Client: Which surface of the target does this binder cover?

Consultant: A mostly helical patch on an N-acetyltransferase domain-containing protein, where exposed hydrophobic side chains lie among charged ones. Every structure and effect discussed here is computed, not measured, with outcomes resting on how a model rates the interface.

Client: The target sequence is: MTLRLAEVTAADFDAAIDLKVHPAQEHLVAPVVKSLAEAFVYPGIAWPRLIFDGDRLVGFLMAFLDIDFAGDGTGTDIRSGLWRLNIAAGEQGRGYGRFAVEAVAAEIRRRGGNRLTATWHSGEDGPERFYLRLGFRLTGEMSGDQVVGELALD

The starting minibinder, 82 residues long, is: QPPRRISAESIEFLYRIFRKADIREAMEIVRVVYERAKRNGDDREILKELAIQMVAELMKTTKDPDDQEKLAKLQAKVLALQ

In silico complex, binder last:
Amino acid sequence: MTLRLAEVTAADFDAAIDLKVHPAQEHLVAPVVKSLAEAFVYPGIAWPRLIFDGDRLVGFLMAFLDIDFAGDGTGTDIRSGLWRLNIAAGEQGRGYGRFAVEAVAAEIRRRGGNRLTATWHSGEDGPERFYLRLGFRLTGEMSGDQVVGELALD
Amino acid sequence: QPPRRISAESIEFLYRIFRKADIREAMEIVRVVYERAKRNGDDREILKELAIQMVAELMKTTKDPDDQEKLAKLQAKVLALQ
């Protein structure tokens, strides 16, 4: 297993757009094509990456970097974290989600950050157990209709 | 939260994903551009013009009646953007 991130380039474009999560999970995460359009309109904030196991494309992630999380313009609550995580159908349960979180954490640390924020839909069918097992703690905050979790880095 | 400006250099990449997308995905691209245009004063004109051009291109090439109806609704929203 040789896990790595790659930037989305012309060589990987068709494969990236064709990456589909399991149909039962489609309501939990935006399709990759939408995330790439978001990266276009939020340059410098959106950090999109493909997830490879050797030469096999197994997933996609998009981080958000240094956003004003409160949305109030004060600059007092700046956060980075995980915005999108799409694991290809049939590739769940193989450690790729953990790798994605760890890779985003490493990038945040490289930039001098000490926490990783994620948001998710609460509920039995959602990803809460995955995040809690990785060491996220619920903050008690809401971002839209999603709960906010945080992973301390260091 | 100061908005980050859209890079003009990435417009070609946007058109590459738009050209490769199926109709439903292409409509999602238009929606993302449209929603950003609503919130962004600095890039509003560029984003509005892109959304107008993209929806018009889809209208010319789309044959499915259900997709045509969704496109017409999306076009109306894009054209109404001030």

What does Val32Arg do? In the binder's second helix, Val32 rests against target Lys34, Ala37 and Glu38.

Consultant: It is predicted to be severely damaging. No reliable binding pose emerges, probably because arginine is too large for a spot so close to the target helix.

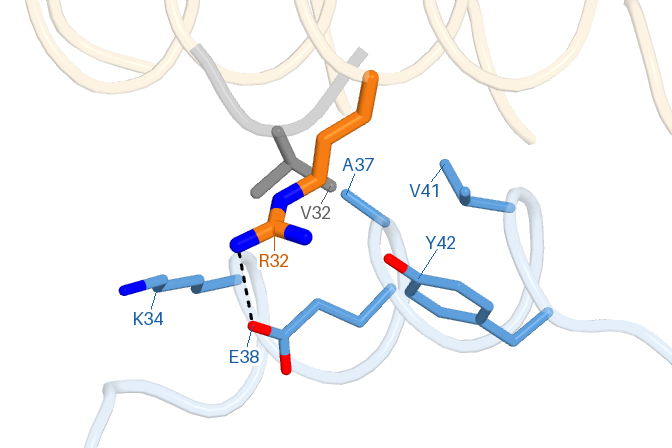
Val32Arg, with the old side chain gray, the new one orange, and target residues including Lys34, Ala37 and Glu38 blue. Each close-up shows one of several predicted models, with close polar atoms joined by dashes; some don't hold up in repeat predictions, and the text doesn't count them.

Client: And Val32Tyr, at that same site?

Consultant: This mutant is also a far poorer predicted binder than the start. Its placement is uncertain, again suggesting too little room.

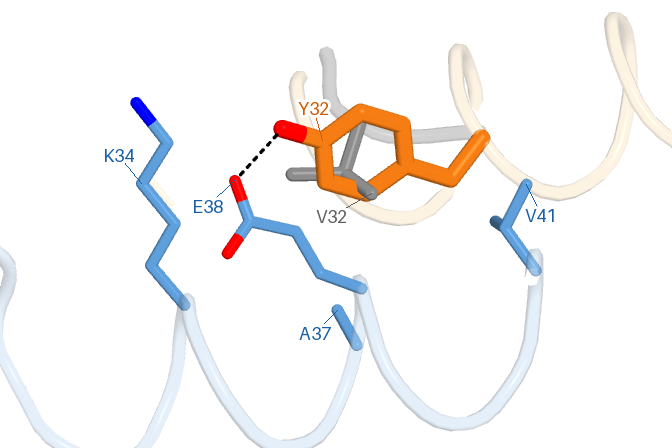
Val32Tyr beside target Lys34, Ala37, Glu38 and Val41.

Client: Arg5Asn changes a binder loop residue that grazes target Pro43. What happens?

Consultant: The prediction is essentially unchanged. Asparagine makes equally little contact, and the starting design remains the current lead.

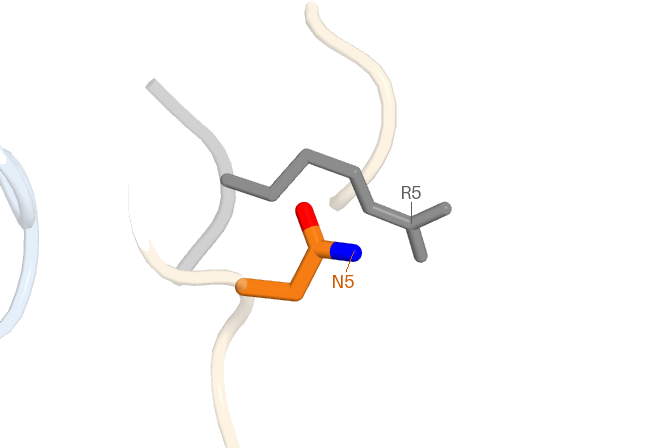
Arg5Asn, with the old binder overlaid on the new pose and no target residue near enough to draw.

Client: What about Arg16Glu in the first helix, where arginine brushes target Ala10 and Phe13?

Consultant: That is predicted to be advantageous and becomes the current lead. Glutamate settles against target Phe13, though this contact alone hardly explains the gain.

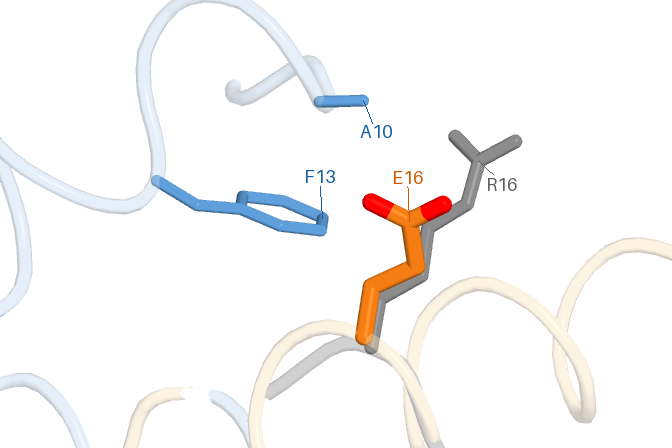
Arg16Glu near target Ala10 and Phe13.

Client: Binder Lys20 now touches target Phe13 and forms a salt bridge with target Asp14. How does Lys20Ala fare?

Consultant: It is a much poorer predicted binder, with no dependable pose. Alanine presumably lacks the reach and polar group to engage those residues.

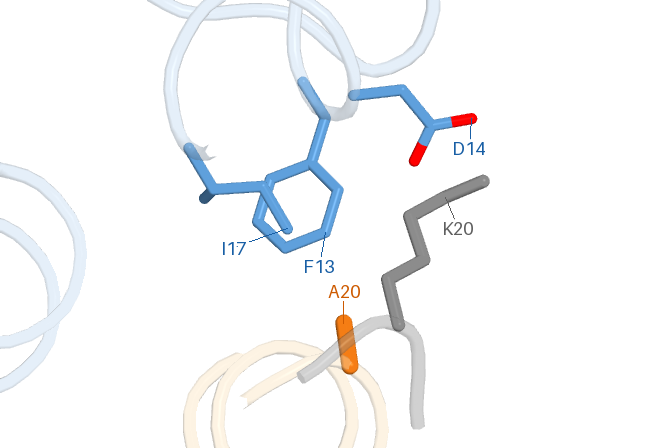
Lys20Ala with target Phe13, Asp14 and Ile17.

Client: And Glu25Gln? This second-helix glutamate pairs with target Lys20 and touches target Val33.

Consultant: The mutant is a better predicted binder and takes over as the current lead. Glutamine keeps the Val33 contact and exchanges the salt bridge for a hydrogen bond to the backbone of target Ile17. Its amide can donate a hydrogen bond, unlike a carboxylate, which may suit this site.

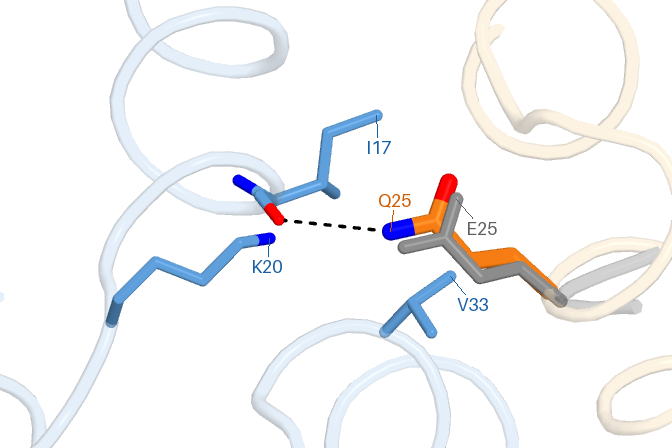
Glu25Gln among target Ile17, Lys20 and Val33.

Client: What of Glu28Ala+Arg39His? Binder Glu28 lies against target Lys34, while Arg39, in a binder loop, skims target Tyr42.

Consultant: Together they are predicted to be highly damaging. The binder cannot be placed reliably, and neither substitution can be blamed alone.

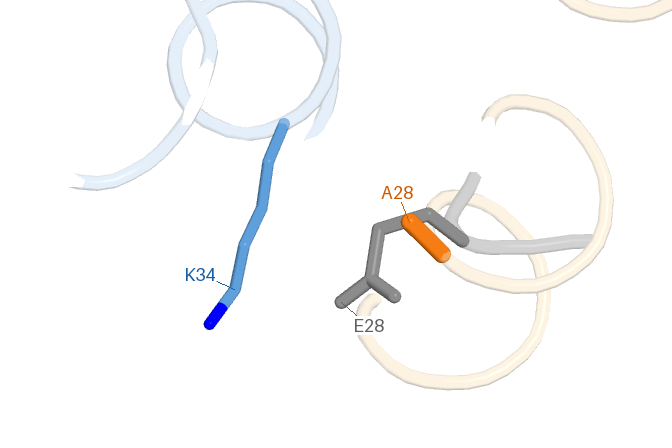
Glu28Ala next to target Lys34.

Client: Ser10Glu+Glu28Tyr alters that glutamate and a first-helix serine touching target Phe40. The result?

Consultant: A far poorer predicted binder than the current lead. No convincing complex forms, and this pair cannot tell us which change matters.

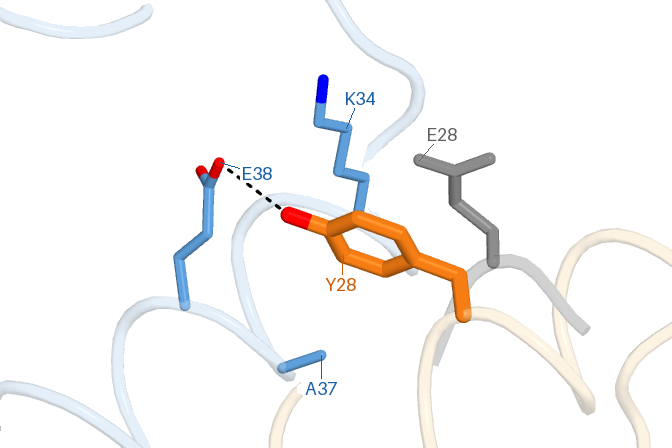
Glu28Tyr with target Lys34, Ala37 and Glu38.

Client: How about Phe13Lys? The binder's Phe13 contacts the target's Val8 and Phe13.

Consultant: It is predicted to be advantageous, so it joins the current lead. Lysine lies against target Phe13 and Phe40. Binder Leu14 gains contact with target Val41, and binder Ile17 with target Ile17 and Ala37, while binder Ile6, Ile11 and Leu50 leave Phe40. The benefit may come from the first helix reseating.

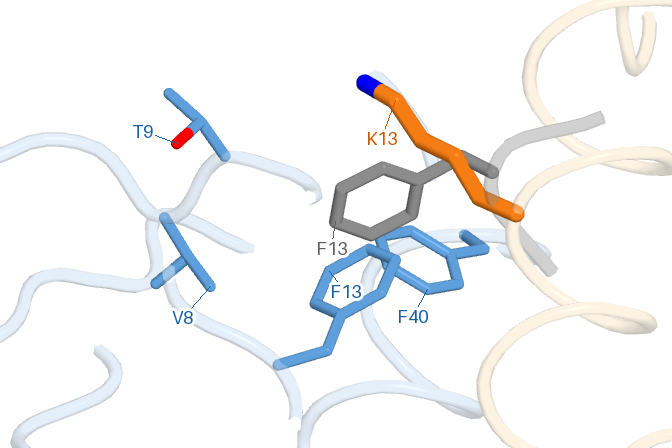
Phe13Lys near target Val8, Phe13 and Phe40.

Client: What does Glu28Tyr do alone, now that the glutamate only grazes target Lys34?

Consultant: On this background it is predicted to be severely damaging. There is no trustworthy pose, which the slight original contact does not explain.

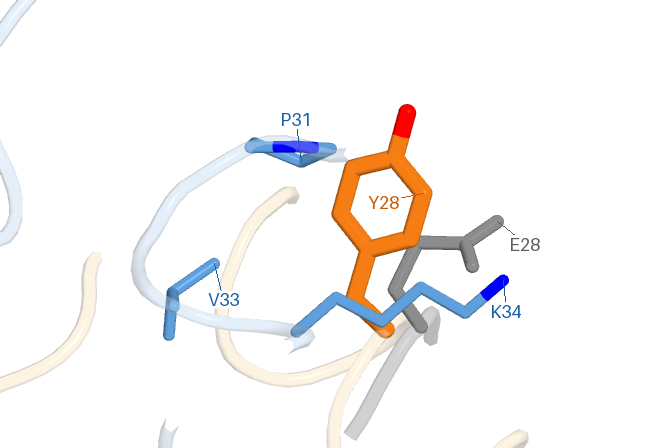
Glu28Tyr beside target Pro31, Val33 and Lys34.

Client: And Ile17Leu+Lys20His? Binder Ile17 touches target Phe13, Ile17, Val33, Leu36, Ala37 and Phe40. Binder Lys20 meets target Phe13 and Ile17 and pairs with Asp14.

Consultant: This better predicted binder becomes the current lead. Leucine keeps those contacts except target Ile17, while histidine touches target Phe13 and hydrogen-bonds to Asp14. Binder Gln25 regains its backbone bond to target Ile17, which had lapsed, although binder Ser10 and Lys13 lose some packing. The overall fit may be better, but neither substitution earns separate credit.

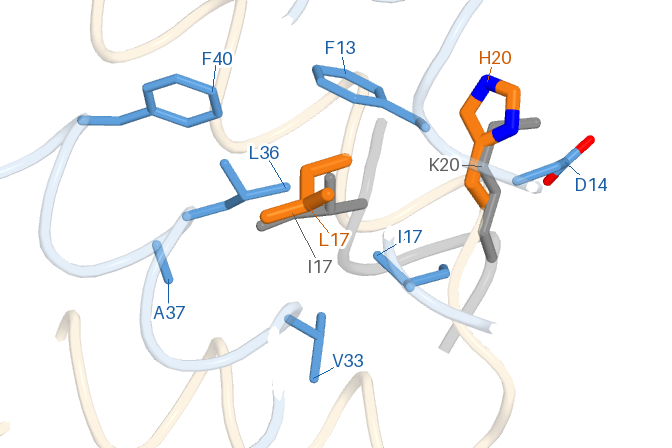
Ile17Leu+Lys20His with target residues including Phe13, Asp14, Leu36 and Phe40.

Client: What about Glu28Tyr on this lead, where glutamate brushes target Val33 and Lys34?

Consultant: Here it is predicted to be tolerated, without a gain, so glutamate stays. Tyrosine lies against target Pro31, Val33 and Lys34, and binder Val32 reaches target Val41. Its effect apparently depends on the surrounding binder sequence.

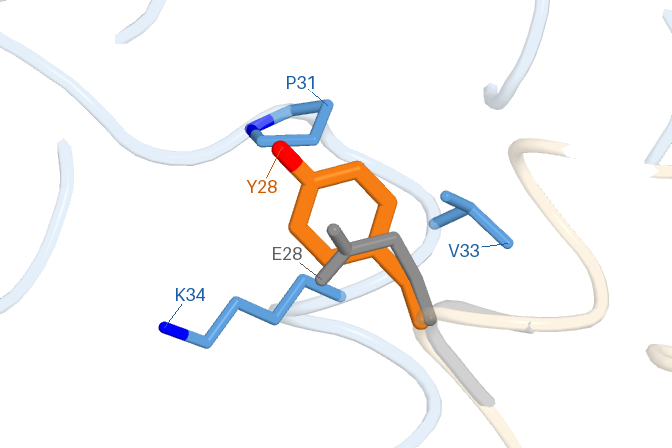
Glu28Tyr with target Pro31, Val33 and Lys34.

Client: And Arg39Glu, at the loop position skimming target Tyr42?

Consultant: The predicted effect is neutral. Glutamate hydrogen-bonds to Tyr42, but competition from water may make that bond worth little. It is not kept.

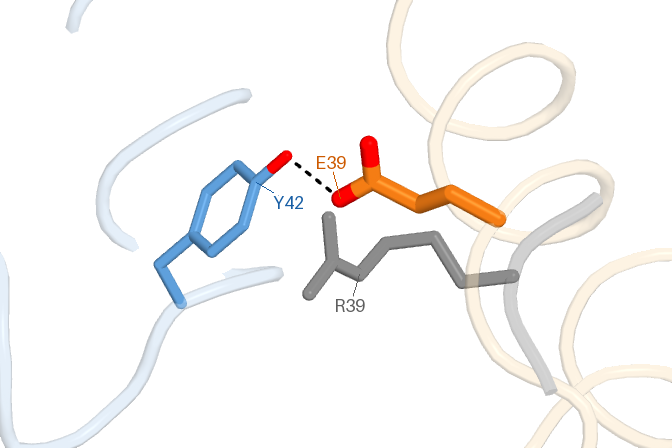
Arg39Glu beside target Tyr42.

Client: Binder Glu16 rests on target Ala10 and Phe13. What does Glu16Ile do?

Consultant: It is predicted to be tolerated, leaving the current lead in place. Isoleucine touches Phe13, and binder Arg4 picks up target Pro43. Extra hydrophobicity seems to offer nothing here.

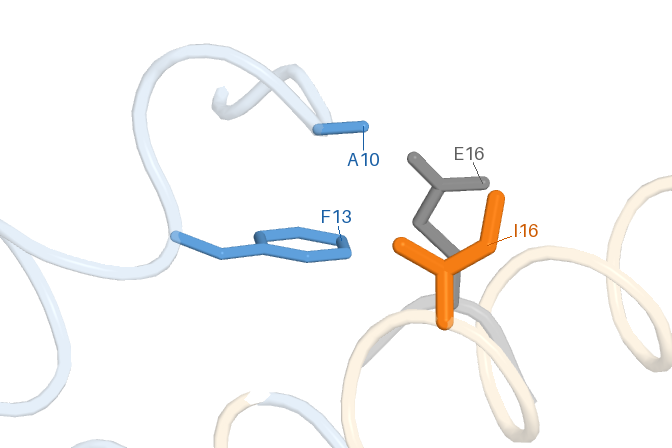
Glu16Ile near target Ala10 and Phe13.

Client: How does Lys13Ala fare, with that lysine now against target Phe40?

Consultant: About the same in the prediction, so lysine stays. Alanine still touches Phe40; the binder's opening loop gains contacts with target Pro43 while its first helix loses some. The earlier gain may therefore owe more to removing phenylalanine than to adding charge.

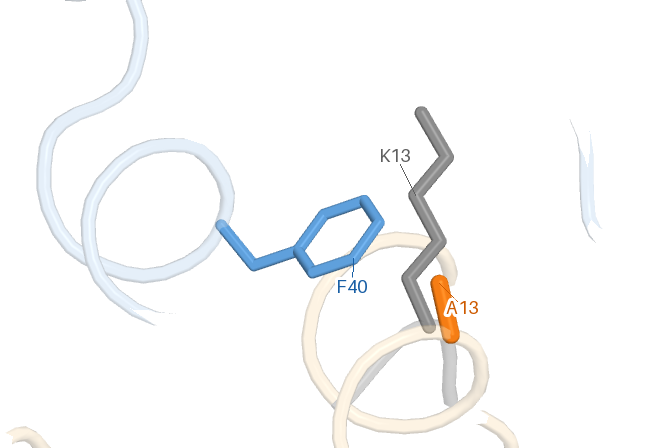
Lys13Ala beside target Phe40.

Client: And Gln25Tyr? The glutamine touches target Ile17 and Val33 and bonds to the former's backbone.

Consultant: That gives a poorer predicted binder. Tyrosine contacts target Ile17, Pro31 and Val33 and hydrogen-bonds to target Lys20, but loses the backbone bond. As with glutamate, engaging Lys20 seems an inadequate replacement.

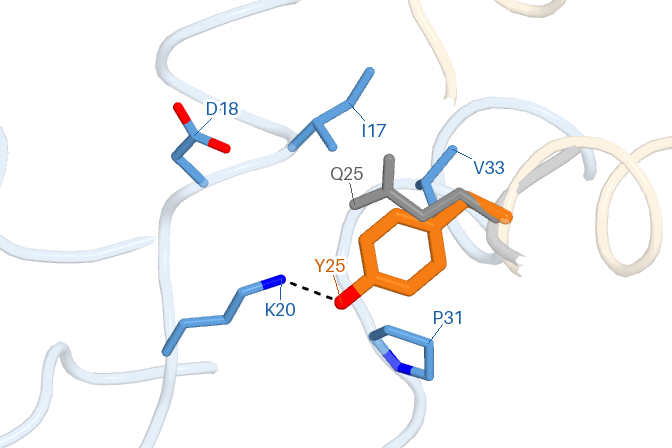
Gln25Tyr among target Ile17, Lys20, Pro31 and Val33.

Client: What about Leu14Tyr, where leucine sits against target Ala37, Phe40 and Val41?

Consultant: The substitution is predicted to be strongly damaging. No credible pose remains, plausibly because the larger, polar-tipped ring cannot fit this hydrophobic site.

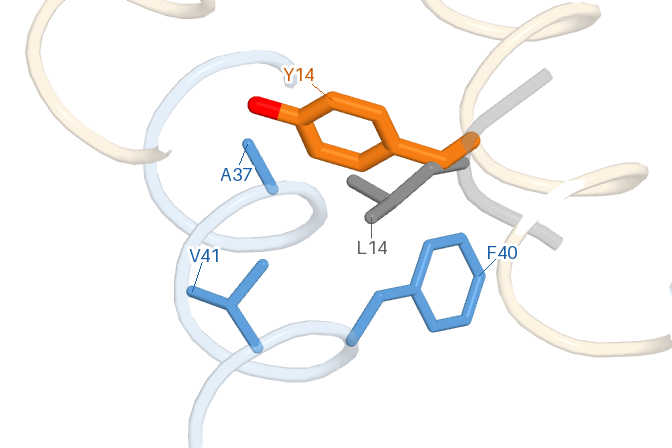
Leu14Tyr with target Ala37, Phe40 and Val41.

Client: Binder Ser10 hydrogen-bonds to the backbone of target Phe40. What happens with Ser10Val?

Consultant: It is predicted to be tolerated but is not adopted. Valine leans on Phe40, perhaps offsetting the lost bond.

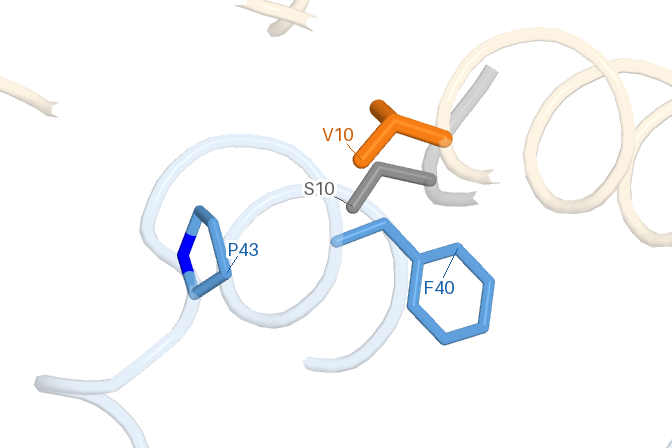
Ser10Val near target Phe40 and Pro43.

Client: And Glu16Asp, shortening the side chain that meets target Ala10 and Phe13?

Consultant: The mutant is a comparable predicted binder, so glutamate remains. Aspartate retains the Phe13 contact, suggesting that reaching Ala10 matters little.

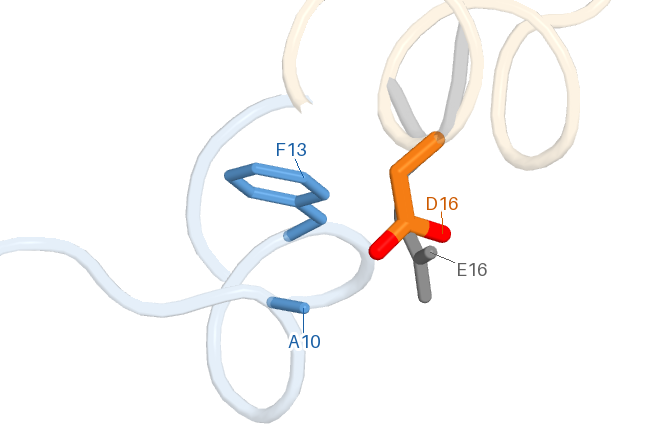
Glu16Asp beside target Ala10 and Phe13.

Client: Which design comes out best overall?

Consultant: The one carrying Phe13Lys+Arg16Glu+Ile17Leu+Lys20His+Glu25Gln. It is a far better predicted binder than the start, with a confidently modelled interface.

Its sequence is: QPPRRISAESIEKLYELFRHADIRQAMEIVRVVYERAKRNGDDREILKELAIQMVAELMKTTKDPDDQEKLAKLQAKVLALQ

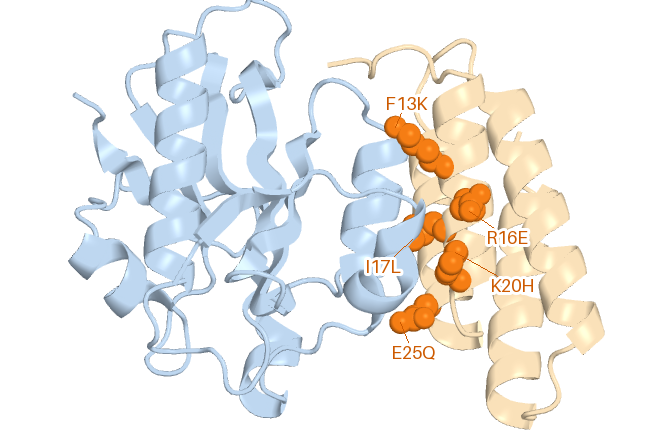
The final complex, with the target pale blue, the binder pale orange, and side chains differing from the start as orange spheres.

Client: So what does this target want from a binder?

Consultant: The predictions favor an aliphatic core, with binder Leu14, Leu17, Ile29 and Val32 covering the target helix around Val33, Ala37, Phe40 and Val41. Around it they favor specific polar contacts: a side chain at binder position 20 that reaches target Asp14, and glutamine at 25 bonding to the backbone of target Ile17. Binder Arg36 bonds to the backbone of target Val41, though neither it nor Ile29 is varied here.

Binder positions 10, 13, 16 and 39 appear more forgiving, with lysine or alanine acceptable at 13, and glutamate, aspartate or isoleucine at 16. The predictions argue against bulky replacements at 14 and 32, alanine at 20 and tyrosine at 25, and for caution with tyrosine at 28, whose effect depends on the rest of the design.